Biochemist: The target is an ATPase, possibly just one domain of it. What is the site like?

Structural biologist: It spans strands and loops, mixing aromatic, polar and charged side chains. All structures and outcomes here are computed, and none is confirmed by experiment.

Biochemist: The target reads: MSLTTGPIENVGNQPANANKVRVKILNRTAGPLTGVARVFRLDGSLVLIEQVNFNVNSNASTFATLSLVHPAFGQAFEYEVQIVPNQPGGLYSVYGLTAESVIITAQRVVNSELTQFL

Our starting helical minibinder reads: FSRRERRVLRRVYRELQRLYRRYGERRGREAVEEFARRYGLSEDEARLLYAAFRQARNFREFLRALRENLRRAREEGDGVSWAEVYRKLRRNS

Predicted complex (target, then binder):
Amino acid sequence: MSLTTGPIENVGNQPANANKVRVKILNRTAGPLTGVARVFRLDGSLVLIEQVNFNVNSNASTFATLSLVHPAFGQAFEYEVQIVPNQPGGLYSVYGLTAESVIITAQRVVNSELTQFL
Amino acid sequence: FSRRERRVLRRVYRELQRLYRRYGERRGREAVEEFARRYGLSEDEARLLYAAFRQARNFREFLRALRENLRRAREEGDGVSWAEVYRKLRRNS
Repeated sequence: MSLTTGPIENVGNQPANANKVRVKILNRTAGPLTGVARVFRLDGSLVLIEQVNFNVNSNASTFATLSLVHPAFGQAFEYEVQIVPNQPGGLYSVYGLTAESVIITAQRVVNSELTQFL
Repeated sequence: FSRRERRVLRRVYRELQRLYRRYGERRGREAVEEFARRYGLSEDEARLLYAAFRQARNFREFLRALRENLRRAREEGDGVSWAEVYRKLRRNS
């Protein structure tokens, strides 16, 4: 069961636009929770910026930080975050962050806002 | 880059400086849209040049960053051709 934020606008934000995203991962299940988080640039050709694996023990939490800066195209003006877990039951949230790790409130996606896609 | 290419890119660099001063970091999309329109560039082509500009503190760094961005785009098969970009930049300079 794969999840997406859908498209997120990354211009005009205070104090700055997002330079990275933080994916929060909470495992309330009895077994391990593993998977991949991905960030795509959407302002132009659709390309992967970064992906990271996660592995979270039962009844634990972690986070992953992914860059919004493509090595050739720069900071994405529009992006998507995908979360692709290997087991059911994970809980997730996404935060757009400035380079200084300041949370951009307009770029917060809580668990109920994530959309299943396949 | 050749001497002729550098002359065109110096003009492009000055235009990117003008756009950045007008729009600022937060309105980078508007700067890139105007830049792309002026030079007849695709969105990817304009973004590649703009990214090189943002990585650089001066013209020499701009040329270095542009070369690196072109290399990285080619390795990923993203379809950006310097020959095509240069032709567009020269034609509209």

Every swap is on the binder. What about tyrosine 20 to phenylalanine, in helix 1, with no steady target contact?

Structural biologist: The modelled interface is essentially unchanged. Phenylalanine makes no steady contact either, so the hydroxyl seems unimportant. The baseline, our best design so far, stays.

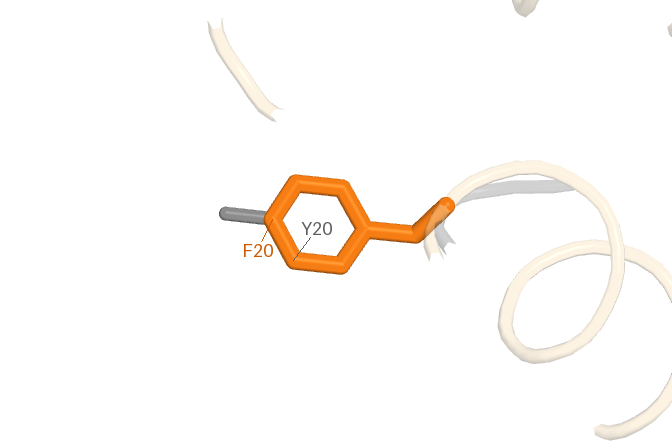
Tyrosine 20 to phenylalanine, with old side chains gray, new ones orange and target residues blue, though none is close enough here. Here and below, any dashes link polar atoms that lie close in one sampled model; the discussion ignores those that don't recur across predictions.

Biochemist: Next come glutamate 25 to aspartate, arginine 26 to methionine and leucine 48 to alanine?

Structural biologist: Loop residue Glu25 grazes target Asn17, Arg26 hydrogen-bonds to target Gly12 and Gln14, and Leu48 in helix 3 rests on target Phe73. The modelled interface deteriorates sharply, leaving no reliable pose. Lost hydrogen bonding or packing could be responsible.

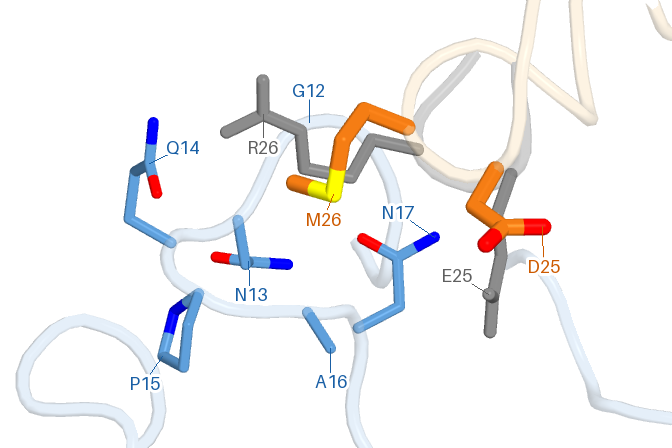
Arginine 26 to methionine and glutamate 25 to aspartate, overlaid on the earlier pose beside target Gly12 through Asn17.

Biochemist: Aspartate 44 to glutamate, with glutamate 76 to tyrosine?

Structural biologist: Asp44 in helix 3 forms a salt bridge with target Arg41 and hydrogen-bonds to target Ser45. Glu76 in helix 4 hydrogen-bonds to target His70. Again the modelled interface deteriorates greatly, and placement is uncertain. Either larger side chain might fit poorly.

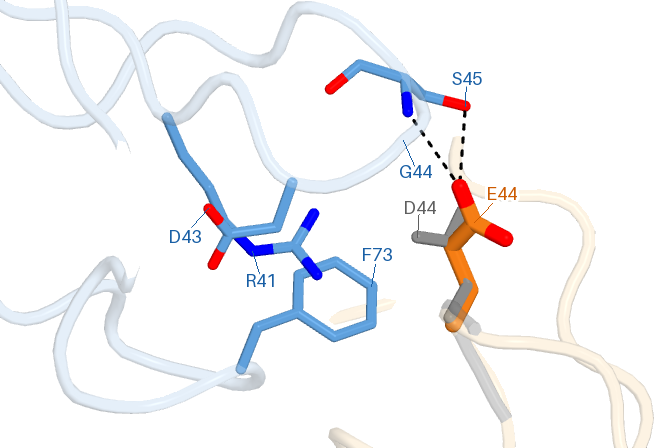
Aspartate 44 to glutamate near target Arg41 and Ser45.

Biochemist: Arginine 47 to leucine, with glutamate 76 to serine?

Structural biologist: Besides Glu76's bond to target His70, this involves Arg47, which pairs with target Asp43 and hydrogen-bonds to the target backbone at Phe73 and Gln75. The modelled interface deteriorates heavily, with no dependable pose. Leucine cannot make those polar contacts, though the serine may also matter.

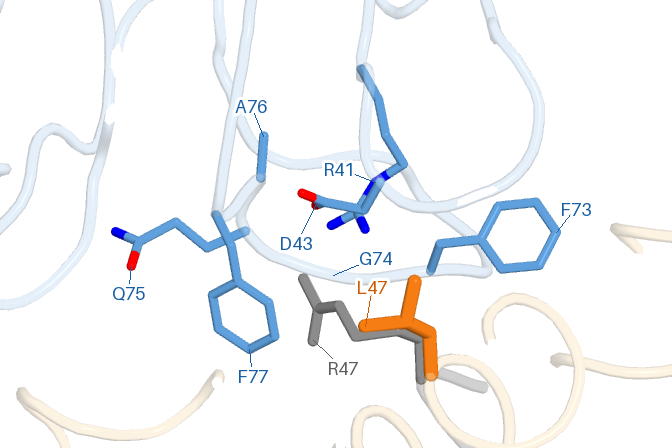
Arginine 47 to leucine near target Asp43, Phe73 and Gln75.

Biochemist: Glycine 28 to isoleucine, in helix 2, where glycine just brushes target Phe77?

Structural biologist: The modelled interface deteriorates. Isoleucine packs against that ring, but binder Arg26 loses its hydrogen bonds to target Gly12 and Gln14. The bulk probably displaces the binder's neighboring loop.

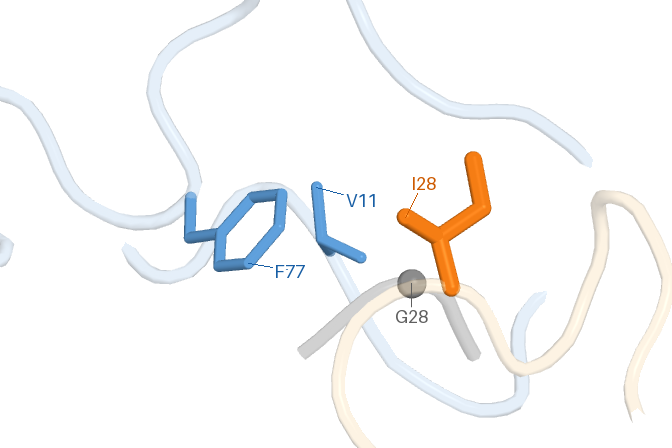
Glycine 28 to isoleucine near target Val11 and Phe77.

Biochemist: Glutamate 33 to arginine, with aspartate 78 to leucine?

Structural biologist: Glu33 in helix 2 has no steady partner, and loop residue Asp78 lies against target Phe73. The modelled interface improves greatly, making this the baseline. Arg33 also lacks a steady contact, while Leu78 sits on the same ring. A hydrophobic side chain plausibly suits it better than a carboxylate, but neither swap is isolated.

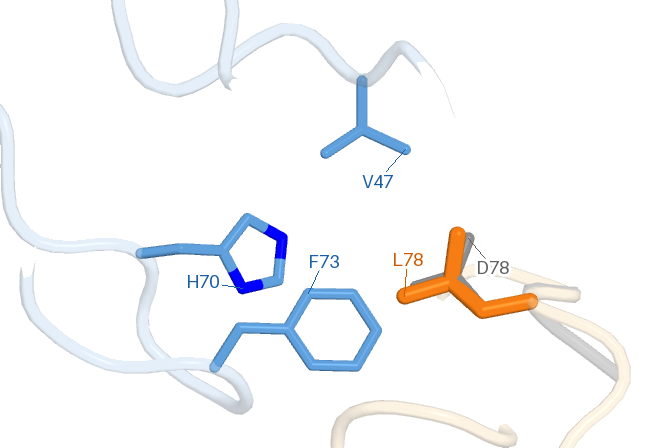
Aspartate 78 to leucine near target Val47, His70 and Phe73.

Biochemist: Arginine 47 to glutamate, at the residue bonding to target Asp43 and the nearby backbone?

Structural biologist: That step makes the modelled interface deteriorate sharply. Glutamate gains a salt bridge with target Arg41, but faces like-charged target Asp43 and loses the backbone bonds. This spot seems to need a hydrogen-bond donor.

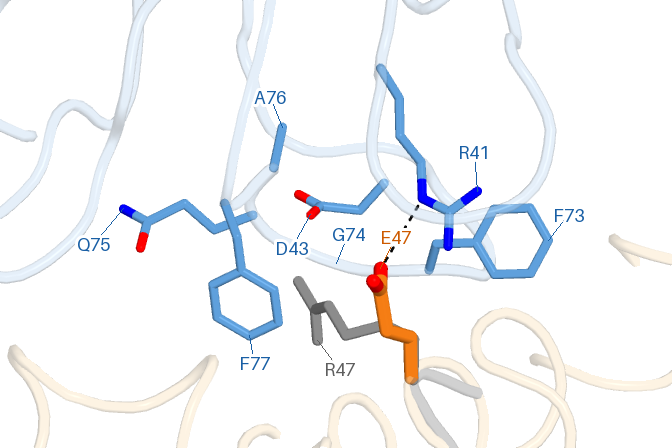
Arginine 47 to glutamate near target Arg41 and Asp43.

Biochemist: Arginine 27 to phenylalanine, asparagine 69 to tryptophan and arginine 72 to methionine?

Structural biologist: Loop residue Arg27 has no steady contact. In helix 4, Asn69 touches target Ala72 and Arg72 touches target Pro71. The modelled interface deteriorates greatly, and the binder cannot be placed reliably. Tryptophan might crowd the target's loop, though the swaps are confounded.

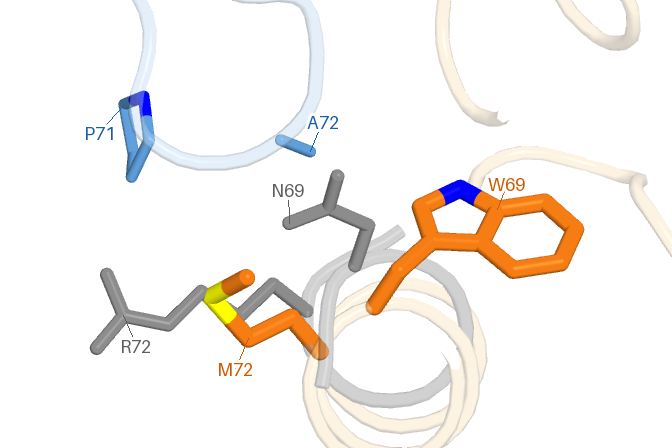
Asparagine 69 to tryptophan and arginine 72 to methionine near target Pro71 and Ala72.

Biochemist: Arginine 72 to glutamine, at that contact with target Pro71?

Structural biologist: The modelled interface holds about level, so the baseline stays. Glutamine touches target Pro71 and Ala72, and the positive charge appears dispensable.

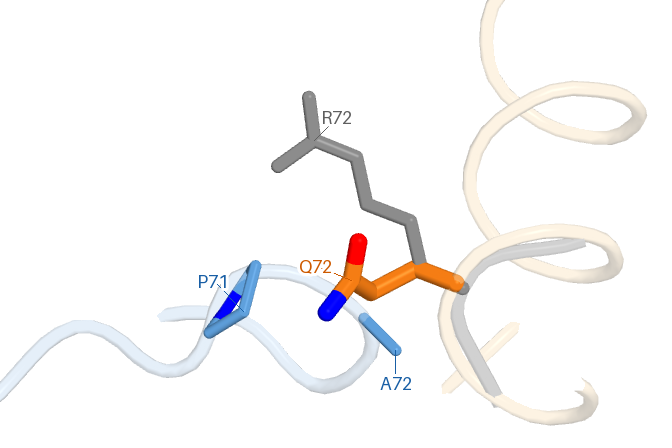
Arginine 72 to glutamine near target Pro71 and Ala72.

Biochemist: Aspartate 44 to valine and glutamate 76 to glutamine, the partners of target Arg41 and His70 respectively?

Structural biologist: The modelled interface deteriorates severely, without a credible pose. Valine's side chain can bond to neither target Arg41 nor Ser45, a likely but unisolated cause.

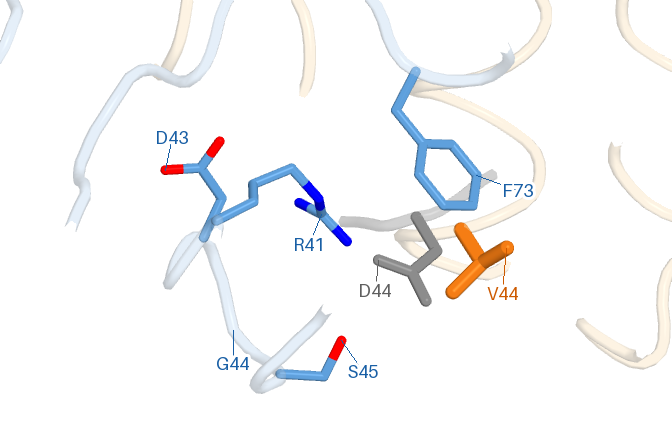
Aspartate 44 to valine near target Arg41 and Ser45.

Biochemist: Valine 32 to phenylalanine, aspartate 44 to glutamate and arginine 47 to aspartate?

Structural biologist: Val32 in helix 2 rests on target Phe77, while Asp44 and Arg47 pair with target Arg41 and Asp43. Here the modelled interface deteriorates greatly, with no trustworthy placement. Another acid beside target Asp43 is one suspect among several.

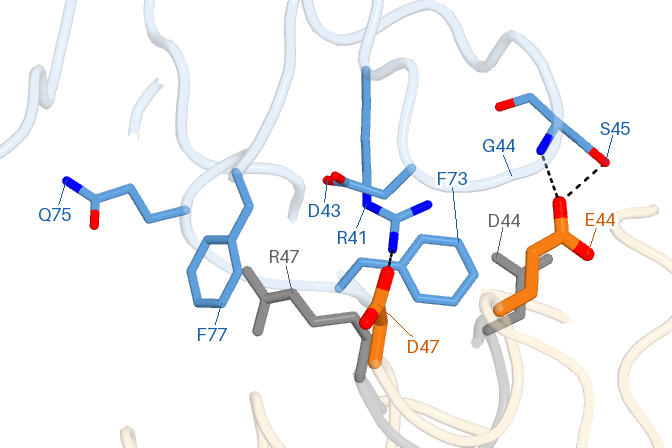
Arginine 47 to aspartate and aspartate 44 to glutamate near target Arg41 and Asp43.

Biochemist: Valine 32 to histidine, against target Phe77, with asparagine 69 to leucine, against target Ala72?

Structural biologist: Together they make the modelled interface deteriorate steeply. Histidine still meets the ring, while leucine only skims target Pro71 and Ala72. Binder Arg26 loses a backbone bond to target Asn17. Either replacement may fit less snugly.

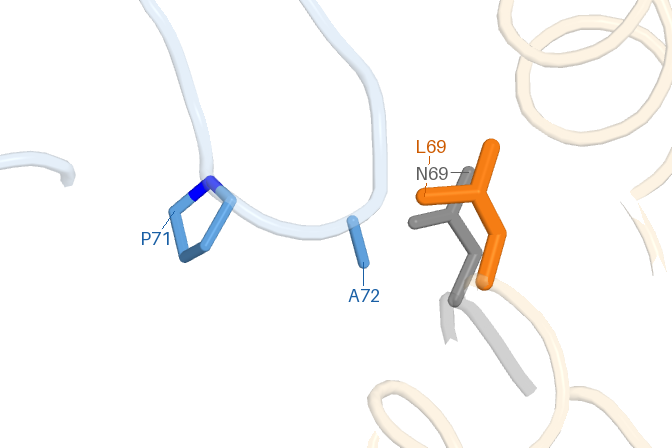
Asparagine 69 to leucine near target Pro71 and Ala72.

Biochemist: Glutamate 25 to glutamine, valine 32 to asparagine and aspartate 44 to glycine?

Structural biologist: Those residues graze target Asn17, cover target Phe77 and pair with target Arg41, respectively. The modelled interface deteriorates drastically, and no pose is convincing. Losing both a hydrophobic contact and the carboxylate could explain it, and glycine may also loosen the helix.

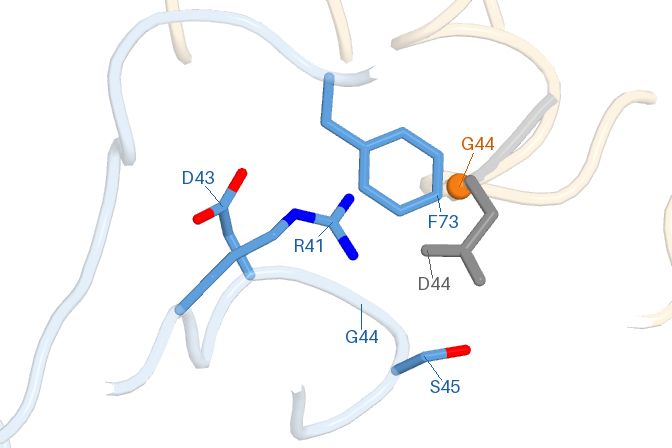
Aspartate 44 to glycine, overlaid on the earlier pose near target Arg41 and Ser45.

Biochemist: Glutamate 76 to arginine, at the hydrogen bond to target His70?

Structural biologist: Little changes in the modelled interface, and the baseline stands. Arginine leans on target Pro71 instead, and binder Val80 reaches target Phe73. The histidine bond looks replaceable.

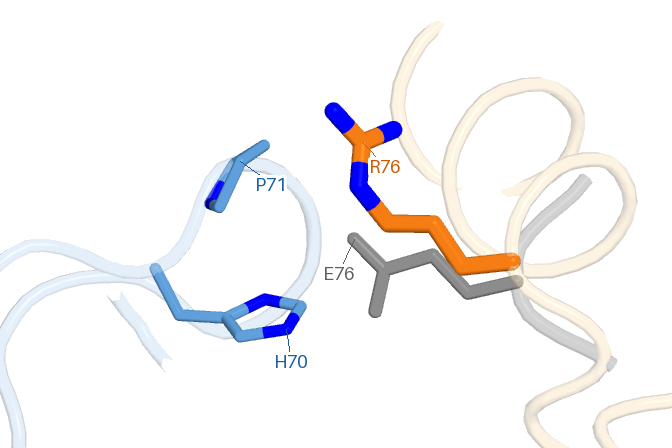
Glutamate 76 to arginine near target His70 and Pro71.

Biochemist: Arginine 29 to tyrosine, in helix 2?

Structural biologist: Arg29 forms salt bridges with target Glu9 and Glu78 and lies across target Val11 and Phe77. The modelled interface deteriorates. Tyrosine keeps the packing and hydrogen-bonds to target Glu78, but these acids apparently prefer a positive partner.

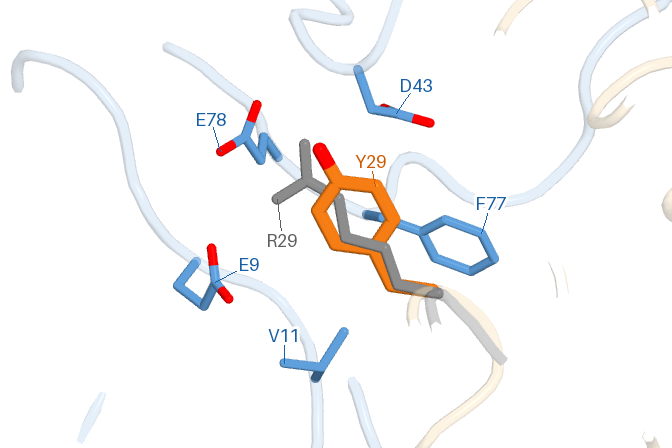
Arginine 29 to tyrosine near target Glu9, Phe77 and Glu78.

Biochemist: Aspartate 44 to glutamate alone, at the link to target Arg41 and Ser45?

Structural biologist: The modelled interface deteriorates greatly. Glutamate keeps those bonds, yet binder Leu48 loses target Phe73 and binder Tyr50 loses target Phe77. The extra methylene probably pushes helix 3 off the rings.

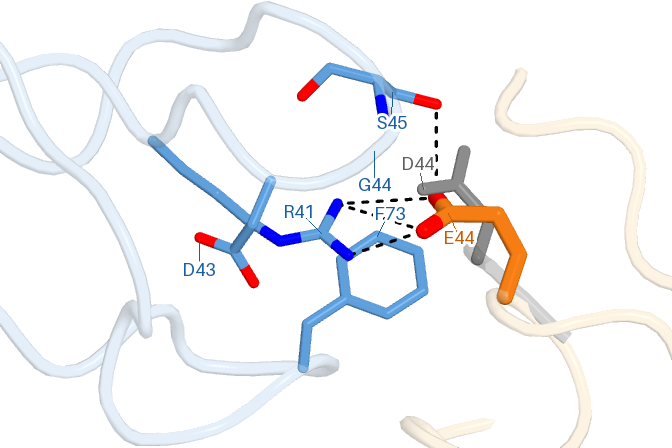
Aspartate 44 to glutamate near target Arg41, Ser45 and Phe73.

Biochemist: Arginine 72 to methionine alone, where arginine rests on target Pro71?

Structural biologist: The modelled interface improves, and this becomes the baseline. Methionine covers target Pro71 and Ala72, and binder Leu48 also reaches that alanine. Glutamine touches both without benefit, so hydrophobicity probably matters. The earlier triple swap's trouble likely lies with its other changes.

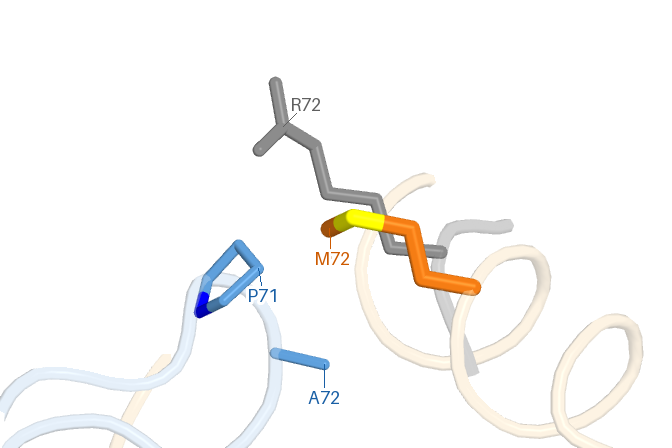
Arginine 72 to methionine near target Pro71 and Ala72.

Biochemist: Glutamate 43 to isoleucine, in helix 3, where it touches target Gly44 and like-charged Asp43?

Structural biologist: The modelled interface stays much the same, and the baseline is kept. Isoleucine removes the like charge but hardly reaches the target, so the effects may cancel.

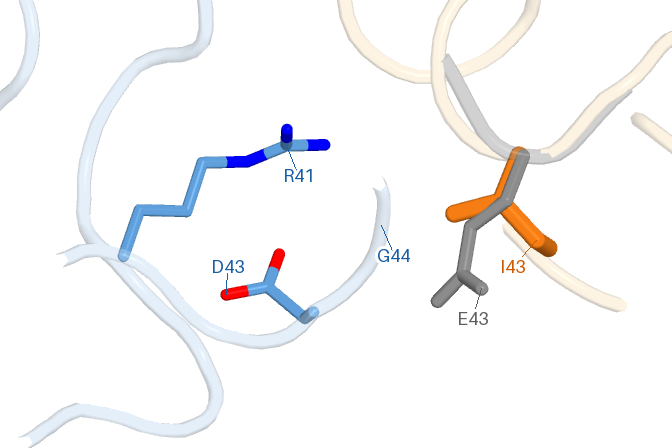
Glutamate 43 to isoleucine near target Arg41, Asp43 and Gly44.

Biochemist: Glutamate 25 to alanine, glutamate 43 to isoleucine and arginine 47 to glutamine?

Structural biologist: Glu25 skims target Asn17, Glu43 neighbors target Asp43, and Arg47 pairs with that aspartate while close to like-charged target Arg41. The modelled interface improves, giving a new baseline. Ala25 still skims target Asn17, and Ile43 touches target Gly44. Gln47 hydrogen-bonds to target Arg41, Asp43 and the Gln75 backbone, while binder Arg33 gains a salt bridge with target Glu78. A neutral amide both donates and accepts, which plausibly suits these mixed charges, though the credit cannot be separated.

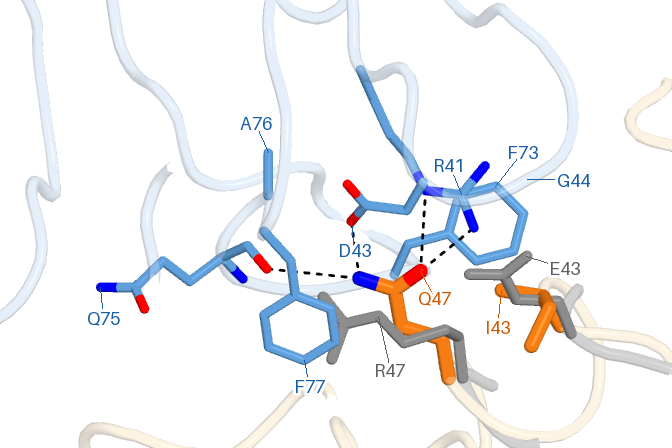
Arginine 47 to glutamine and glutamate 43 to isoleucine near target Arg41, Asp43 and Gly44.

Biochemist: Which design is best overall?

Structural biologist: That last one, whose modelled interface is confident and greatly improved over the start. It carries Ala25, Arg33, Ile43, Gln47, Met72 and Leu78: FSRRERRVLRRVYRELQRLYRRYGARRGREAVREFARRYGLSIDEAQLLYAAFRQARNFREFLRALRENLRMAREEGLGVSWAEVYRKLRRNS

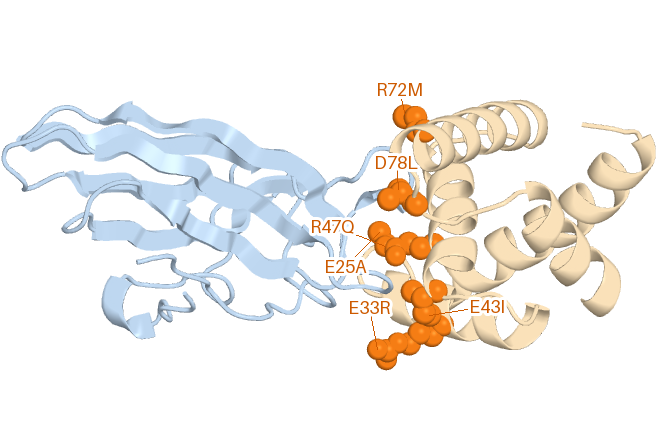
The final complex, with the target pale blue, the binder pale orange and changed side chains as orange spheres.

Biochemist: What does this target want from a binder?

Structural biologist: The predictions favor hydrophobic cover for target Phe73, from binder Leu48, Ala51 and Leu78, and for target Phe77, from binder Val32 and Tyr50. Binder Met72 similarly suits target Pro71. Around them, they favor binder Arg29 against target Glu9 and Glu78, short Asp44 against target Arg41 and Ser45, and a hydrogen-bond donor such as glutamine at binder position 47. Binder Arg26 holds the target's loop around Gly12, although its role is never isolated.

They disfavor bulk at binder position 28, losing the charge at 29, a longer acid at 44 and a negative charge at 47. Binder positions 20, 43 and 76 look more tolerant.